Mutational review of a minibinder against a YybH family protein

The target was a YybH family protein from Aestuariivivens sediminicola.

Target sequence: MKYAIFLFCAMIAYPMNAQNTEQQNFQAIKNLLEEQRLAWNNYDLEAFMEGYWKSDSLKFYGSNGVTHGWKNTLERYQKGYPSKAHTGELVFKIKSISKIEDTSYYVMGAFFLYREVGDANGIFMIVLKKIDGQWKIIADTSC

Starting binder sequence: SEEDEEFDRETMELVKNAQKALKRARKKHPGLDDAESWDKDEPLREALADLEDDVVAFFRRKFAQ

All structures and binding effects described here were computed rather than measured, and they may be mistaken.

1. L48Y replaced a leucine in binder helix 3 that rested against target Met108. Predicted recognition of the target was poorer in this variant than in the starting design, which remained the reference. The tyrosine reached target Lys95, Met108 and Ile123 and hydrogen-bonded to the Gly109 backbone, but the binder moved and some helix 1 contacts were lost. The larger ring probably could not fit without disturbing the rest of the interface.

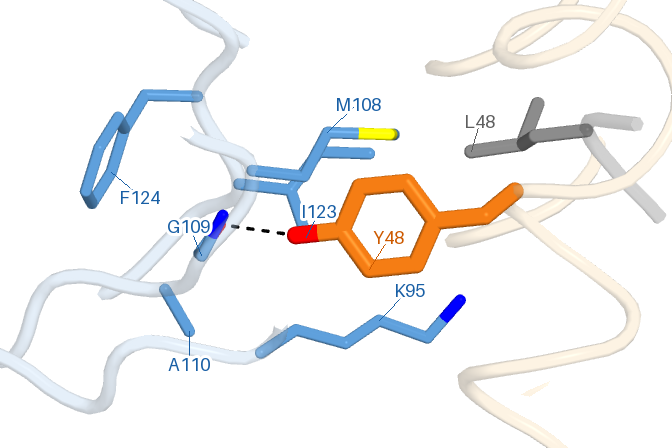
L48Y near target Lys95, Met108, Gly109 and Ile123, with the old side chain in gray, the new one in orange and target residues in blue. Throughout, dashed lines are the polar contacts of just the one model drawn; some don't hold up in repeat predictions, and the text doesn't count them.

2. R24K changed a helix 1 arginine that had no lasting contact with the target. The substitution was predicted to be about neutral for affinity and was not kept. Lysine also stayed clear of the target, so exchanging one positive side chain for another presumably altered little.

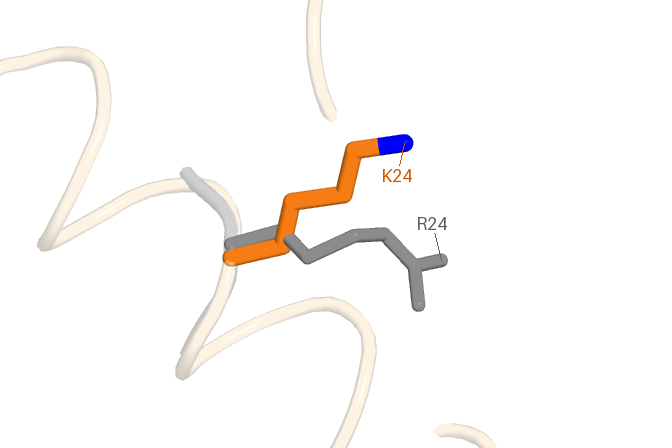
R24K, with no target residue near enough to be drawn.

3. A18S added a hydroxyl to a helix 1 alanine that touched target Met125 and Thr141. Under this mutation, predicted affinity went up, and the variant became the reference. The serine only grazed target Met125 and Cys143, but the binder settled differently, bringing its Thr11, Val15 and Leu32 against target Tyr61, Thr141 and Phe112, respectively. The gain may have come from this repositioning more than from the serine's own contacts.

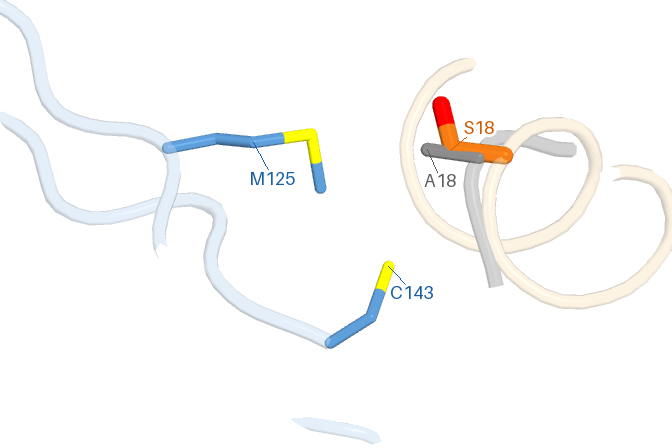
A18S beside target Met125 and Cys143, with the previous binder overlaid on the new pose.

4. R45D reversed the charge of a helix 3 arginine that brushed target Lys95. The variant was classed as affinity-lowering in the prediction and was set aside. Aspartate likewise only brushed that lysine and formed no salt bridge, while binder Trp38 lost contact with it and binder Leu32 left target Phe112. A complementary charge nearby was apparently not enough to offset those losses.

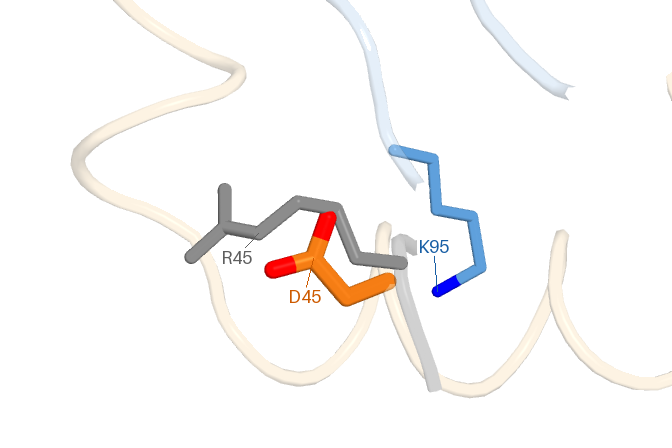
R45D beside target Lys95.

5. A35L enlarged a helix 2 alanine that lay against target Phe112 and hydrogen-bonded through its backbone to target Tyr114. Modeling suggested that the binder lost affinity, so the reference stood. Leucine touched target Lys93 and Phe112, but the backbone bond disappeared, as did contacts made by binder Leu32 and Asp34. The added bulk probably unsettled this stretch of the binder.

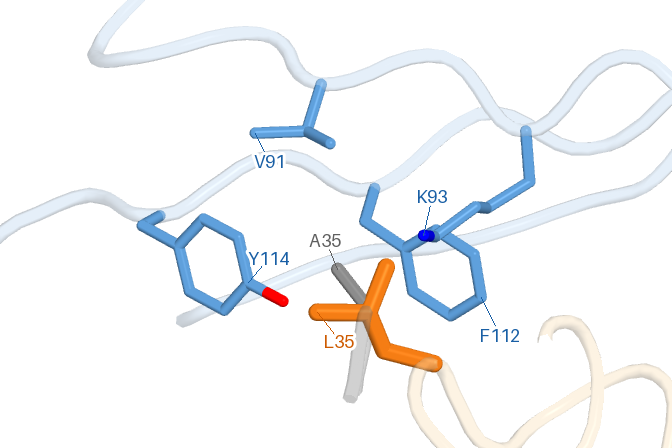
A35L among target Val91, Lys93, Phe112 and Tyr114.

6. L51F put an aromatic ring in place of a helix 3 leucine that contacted target Met108. In this variant, predicted recognition of the target was far poorer, and leucine was retained. Phenylalanine met the same methionine and found no new partner, while binder Met12, Leu32 and Asp34 lost contacts. The rigid ring may have been too large for a space that suited leucine.

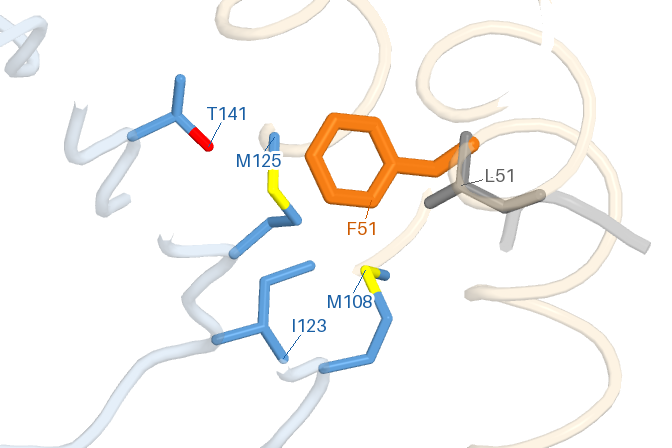
L51F with target Met108, Ile123, Met125 and Thr141.

7. L48M changed binder Leu48, which in this reference touched target Lys95 and Ile123. The substitution sharply reduced predicted affinity and was dropped. Methionine kept both partners and added target Met108, yet binder Met12, Leu32 and Asp34 again lost contacts. Together with L48Y, this suggested that leucine's compact, branched shape mattered more than reaching additional target residues.

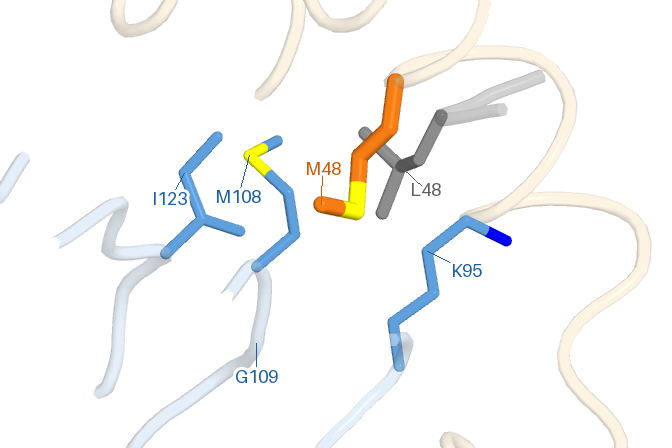
L48M with target Lys95, Met108, Gly109 and Ile123.

8. D4E lengthened a helix 1 aspartate that formed a salt bridge with target Lys59. Computed affinity rose under this mutation, and the new reference carried both A18S and D4E. The glutamate had no persistent partner on the target, but binder Thr11 and Val15 now met target Lys59, and binder Phe7 met target Ile138. Any benefit seemed indirect, and the original salt bridge appeared dispensable.

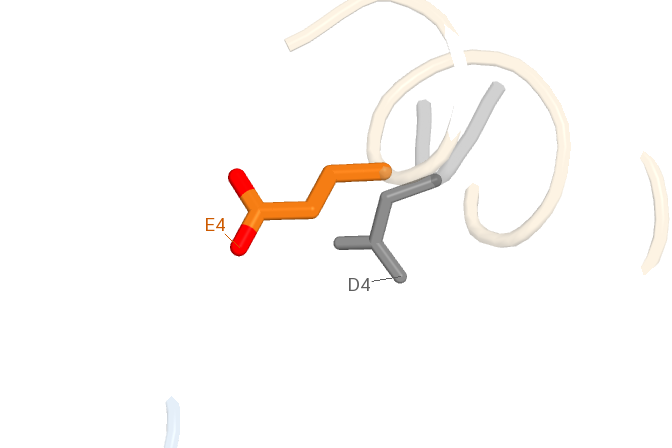
D4E, with the previous binder overlaid on the new pose and no target residue near enough to be drawn.

9. A35L was tried on the updated reference, where binder Ala35 touched target Lys93 and Phe112 and its backbone bonded to target Tyr114. The prediction marked the variant as affinity-lowering, and it was not carried forward. Leucine contacted target Lys93, Lys95, Gly109 and Ala110 but gave up Phe112 and the Tyr114 bond. In both backgrounds, a small residue seemed to seat helix 2 better.

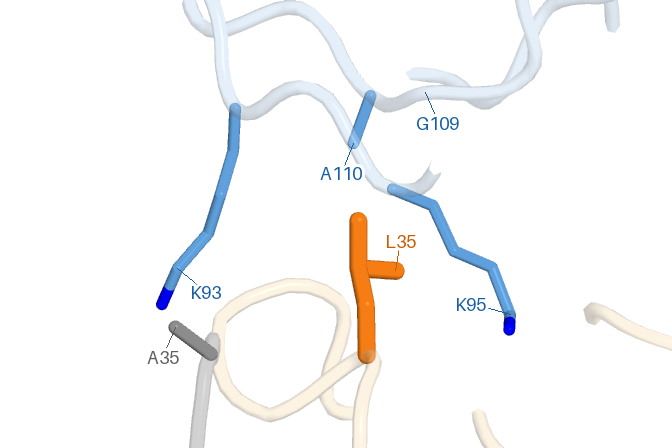
A35L near target Lys93, Lys95, Gly109 and Ala110, with the previous binder overlaid on the new pose.

10. H29Y replaced a binder loop histidine that did not engage the target consistently. Modeling indicated a loss of affinity, and histidine stayed. Tyrosine did not engage the target either. Contacts changed elsewhere, including a separation of binder Leu32 from target Phe112, but they offered no clear explanation.

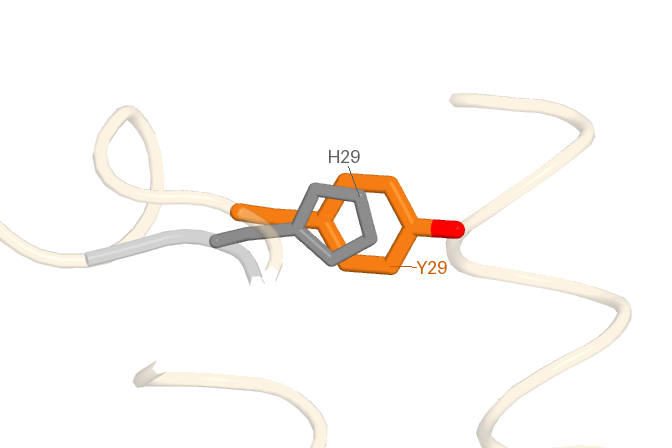
H29Y, with no target residue within drawing range.

11. F58Y added a hydroxyl to a helix 3 phenylalanine that had no regular partner on the target. Predicted recognition was essentially intact in this variant, and the reference was unchanged. The tyrosine also remained out of contact, which probably explained why the extra polar group was tolerated.

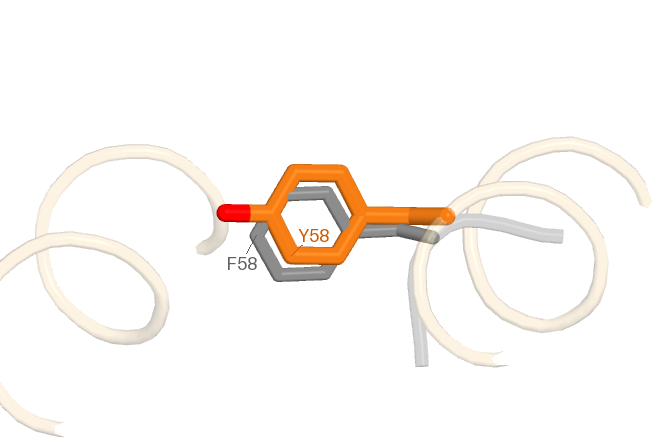
F58Y, with no target residue close enough to show.

12. E52K reversed the charge of a helix 3 glutamate that formed a salt bridge with target Lys95, hydrogen-bonded to target Ser96 and Tyr106, and lay against Tyr106 and Met108. The substitution reduced predicted affinity and was not adopted. Lysine kept only a glancing contact with target Met108. Losing the polar network, and placing a positive charge near target Lys95, were the likely costs.

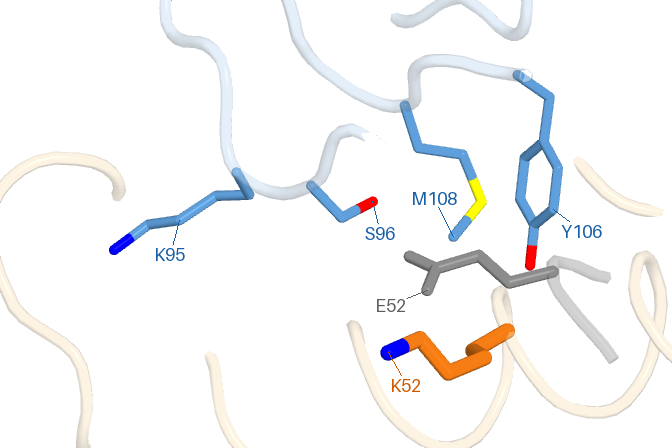
E52K with target Lys95, Ser96, Tyr106 and Met108.

13. D54Y replaced a helix 3 aspartate that made no sustained contact with the target. Under this mutation, predicted affinity went up, and D54Y joined A18S and D4E in the reference. The tyrosine made no sustained contact either, but the binder moved: its Glu4 formed a salt bridge with target Lys59, and its Phe7 left target Ile138 for Lys59 and Tyr61. The effect was presumably indirect, and the contacts did not reveal its cause.

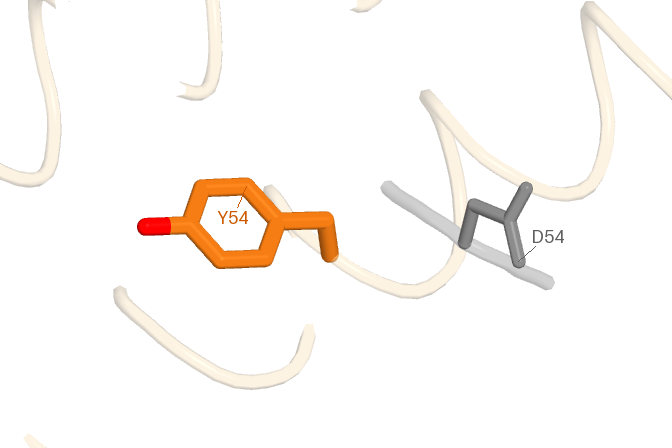
D54Y, with the previous binder overlaid on the new pose and no target residue close enough to show.

14. L22Y enlarged a helix 1 leucine that sat against target Ile123. The variant was predicted to be affinity-lowering and was discarded. Tyrosine touched target Gly122 and Ile123 and hydrogen-bonded to Asn121, but binder Arg26 and Asp34 lost their bonds to the target backbone at Asn121 and Gly122. The ring appeared to gain its hydrogen bond at its neighbors' expense.

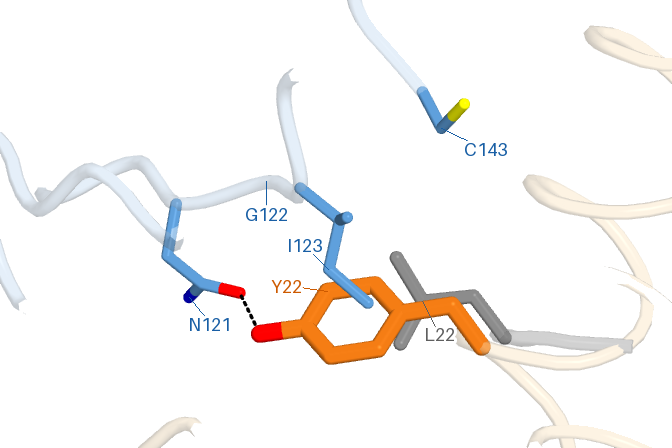
L22Y with target Asn121, Gly122, Ile123 and Cys143.

15. E4W placed a tryptophan where binder Glu4 paired with target Lys59. Modeling suggested that the binder roughly retained its affinity, and the reference stood. Tryptophan leaned against the same lysine, while binder Phe7 lost contact with it and binder Asp8 lost its hydrogen bond to target His68. This position near the helix tip did not seem to require a charge.

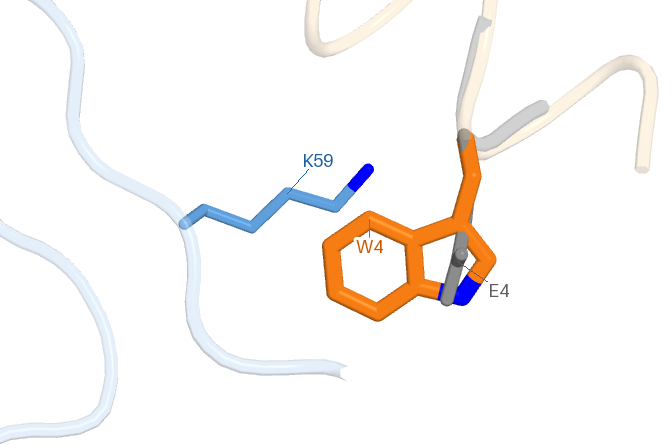
E4W beside target Lys59.

16. E4S exchanged the same binder glutamate, the partner of target Lys59, for a small polar residue. Predicted recognition of the target was about the same, so glutamate was kept. Serine hydrogen-bonded to the lysine, which supported the inference that a salt bridge from this position contributed little.

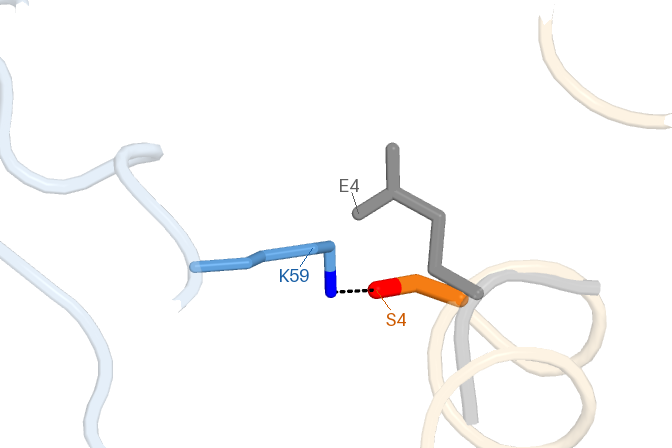
E4S beside target Lys59.

17. D8F replaced a helix 1 aspartate that formed a salt bridge with target Lys59, hydrogen-bonded to target Tyr61 and His68, and rested against Tyr61. The substitution greatly reduced predicted affinity and was rejected. Phenylalanine lay against target Tyr61, Gly65 and Val66, the binder changed position, and its Glu4 and Phe7 lost their interactions with target Lys59. Nonpolar contact apparently could not replace the polar bonds anchoring this end of the helix.

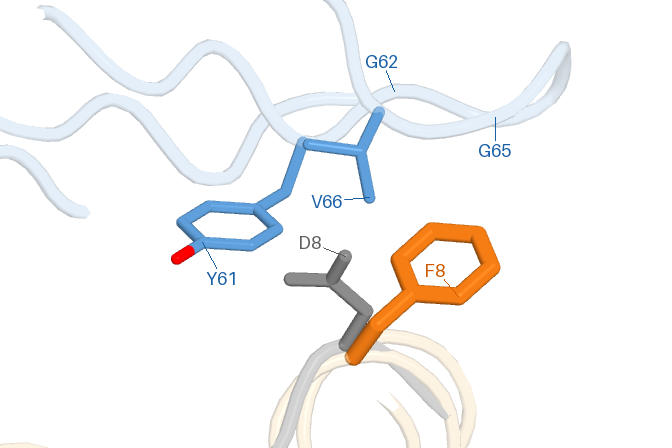
D8F near target Tyr61, Gly62, Gly65 and Val66, with the previous binder overlaid on the new pose.

18. E52K was tried on the reference containing D54Y, where binder Glu52 hydrogen-bonded to target Tyr106 and touched both Tyr106 and Met108. Predicted affinity held about steady, and the mutation was not kept. Lysine lay along target Tyr106, Met108 and Met125. Unlike in variant 12, there were no bonds to target Lys95 or Ser96 to lose, which probably made the charge reversal tolerable.

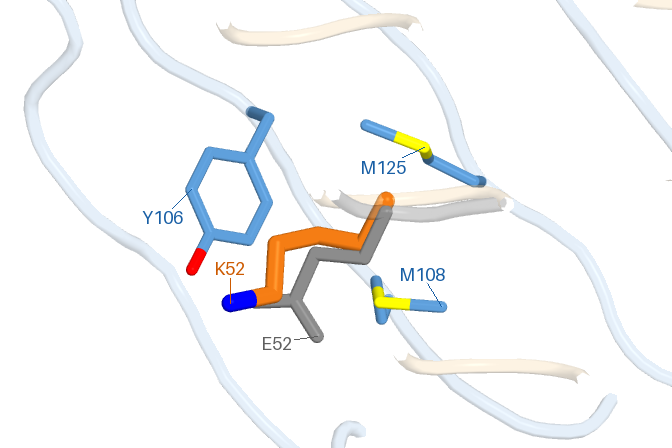
E52K with target Tyr106, Met108 and Met125.

The best design overall was variant 13, which combined D4E, A18S and D54Y. It was predicted to bind far better than the starting design, and its interface was modeled with confidence.

Final binder sequence: SEEEEEFDRETMELVKNSQKALKRARKKHPGLDDAESWDKDEPLREALADLEDYVVAFFRRKFAQ

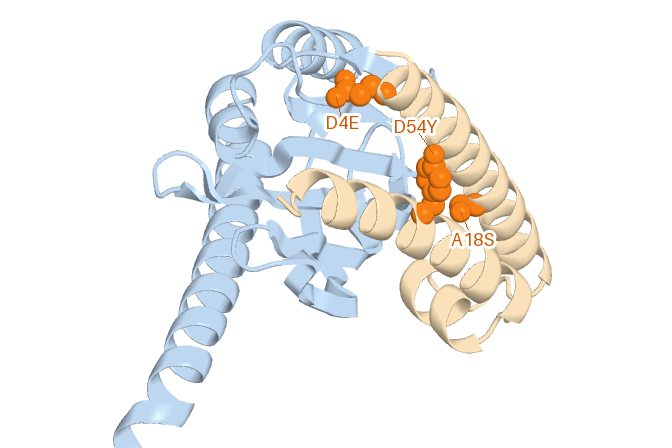
The final complex, with the target in pale blue, the binder in pale orange and the side chains that differ from the start as orange spheres.

The predictions favored a binder that covered the target's strands with closely fitted nonpolar side chains. In the final model, binder Leu22, Trp38, Leu44 and Leu48 gathered around target Ile123. Binder Val55, Val56, Phe59 and Phe63 extended the interface over target Tyr106, Met125, Val127 and Ile138, although these positions, like Trp38 and Leu44, were never varied. Leucine was preferred to the aromatic residues tried at binder positions 22, 48 and 51 and to methionine at 48, and alanine was preferred to leucine at 35.

Around this core, the predictions favored keeping the polar anchors, most clearly binder Asp8 against target Lys59, Tyr61 and His68. Binder Arg26 and Arg60 bonded to the target backbone, and binder Asp33 and Asp39 paired with target Lys93 and Lys95, but these roles were not tested by mutation. Binder Glu52 was preferred to lysine only where it also engaged target Lys95 and Ser96, and binder position 4 accepted glutamate, serine or tryptophan about equally.

All the predicted gains came from side chains with little or no direct target contact when introduced: Ser18, Glu4 and Tyr54 of the binder. The models therefore favored exploring such positions, though H29Y showed that this could also cost predicted affinity. They disfavored adding bulk to the fitted core, putting aspartate at binder position 45, and trading an established polar network for extra nonpolar contact.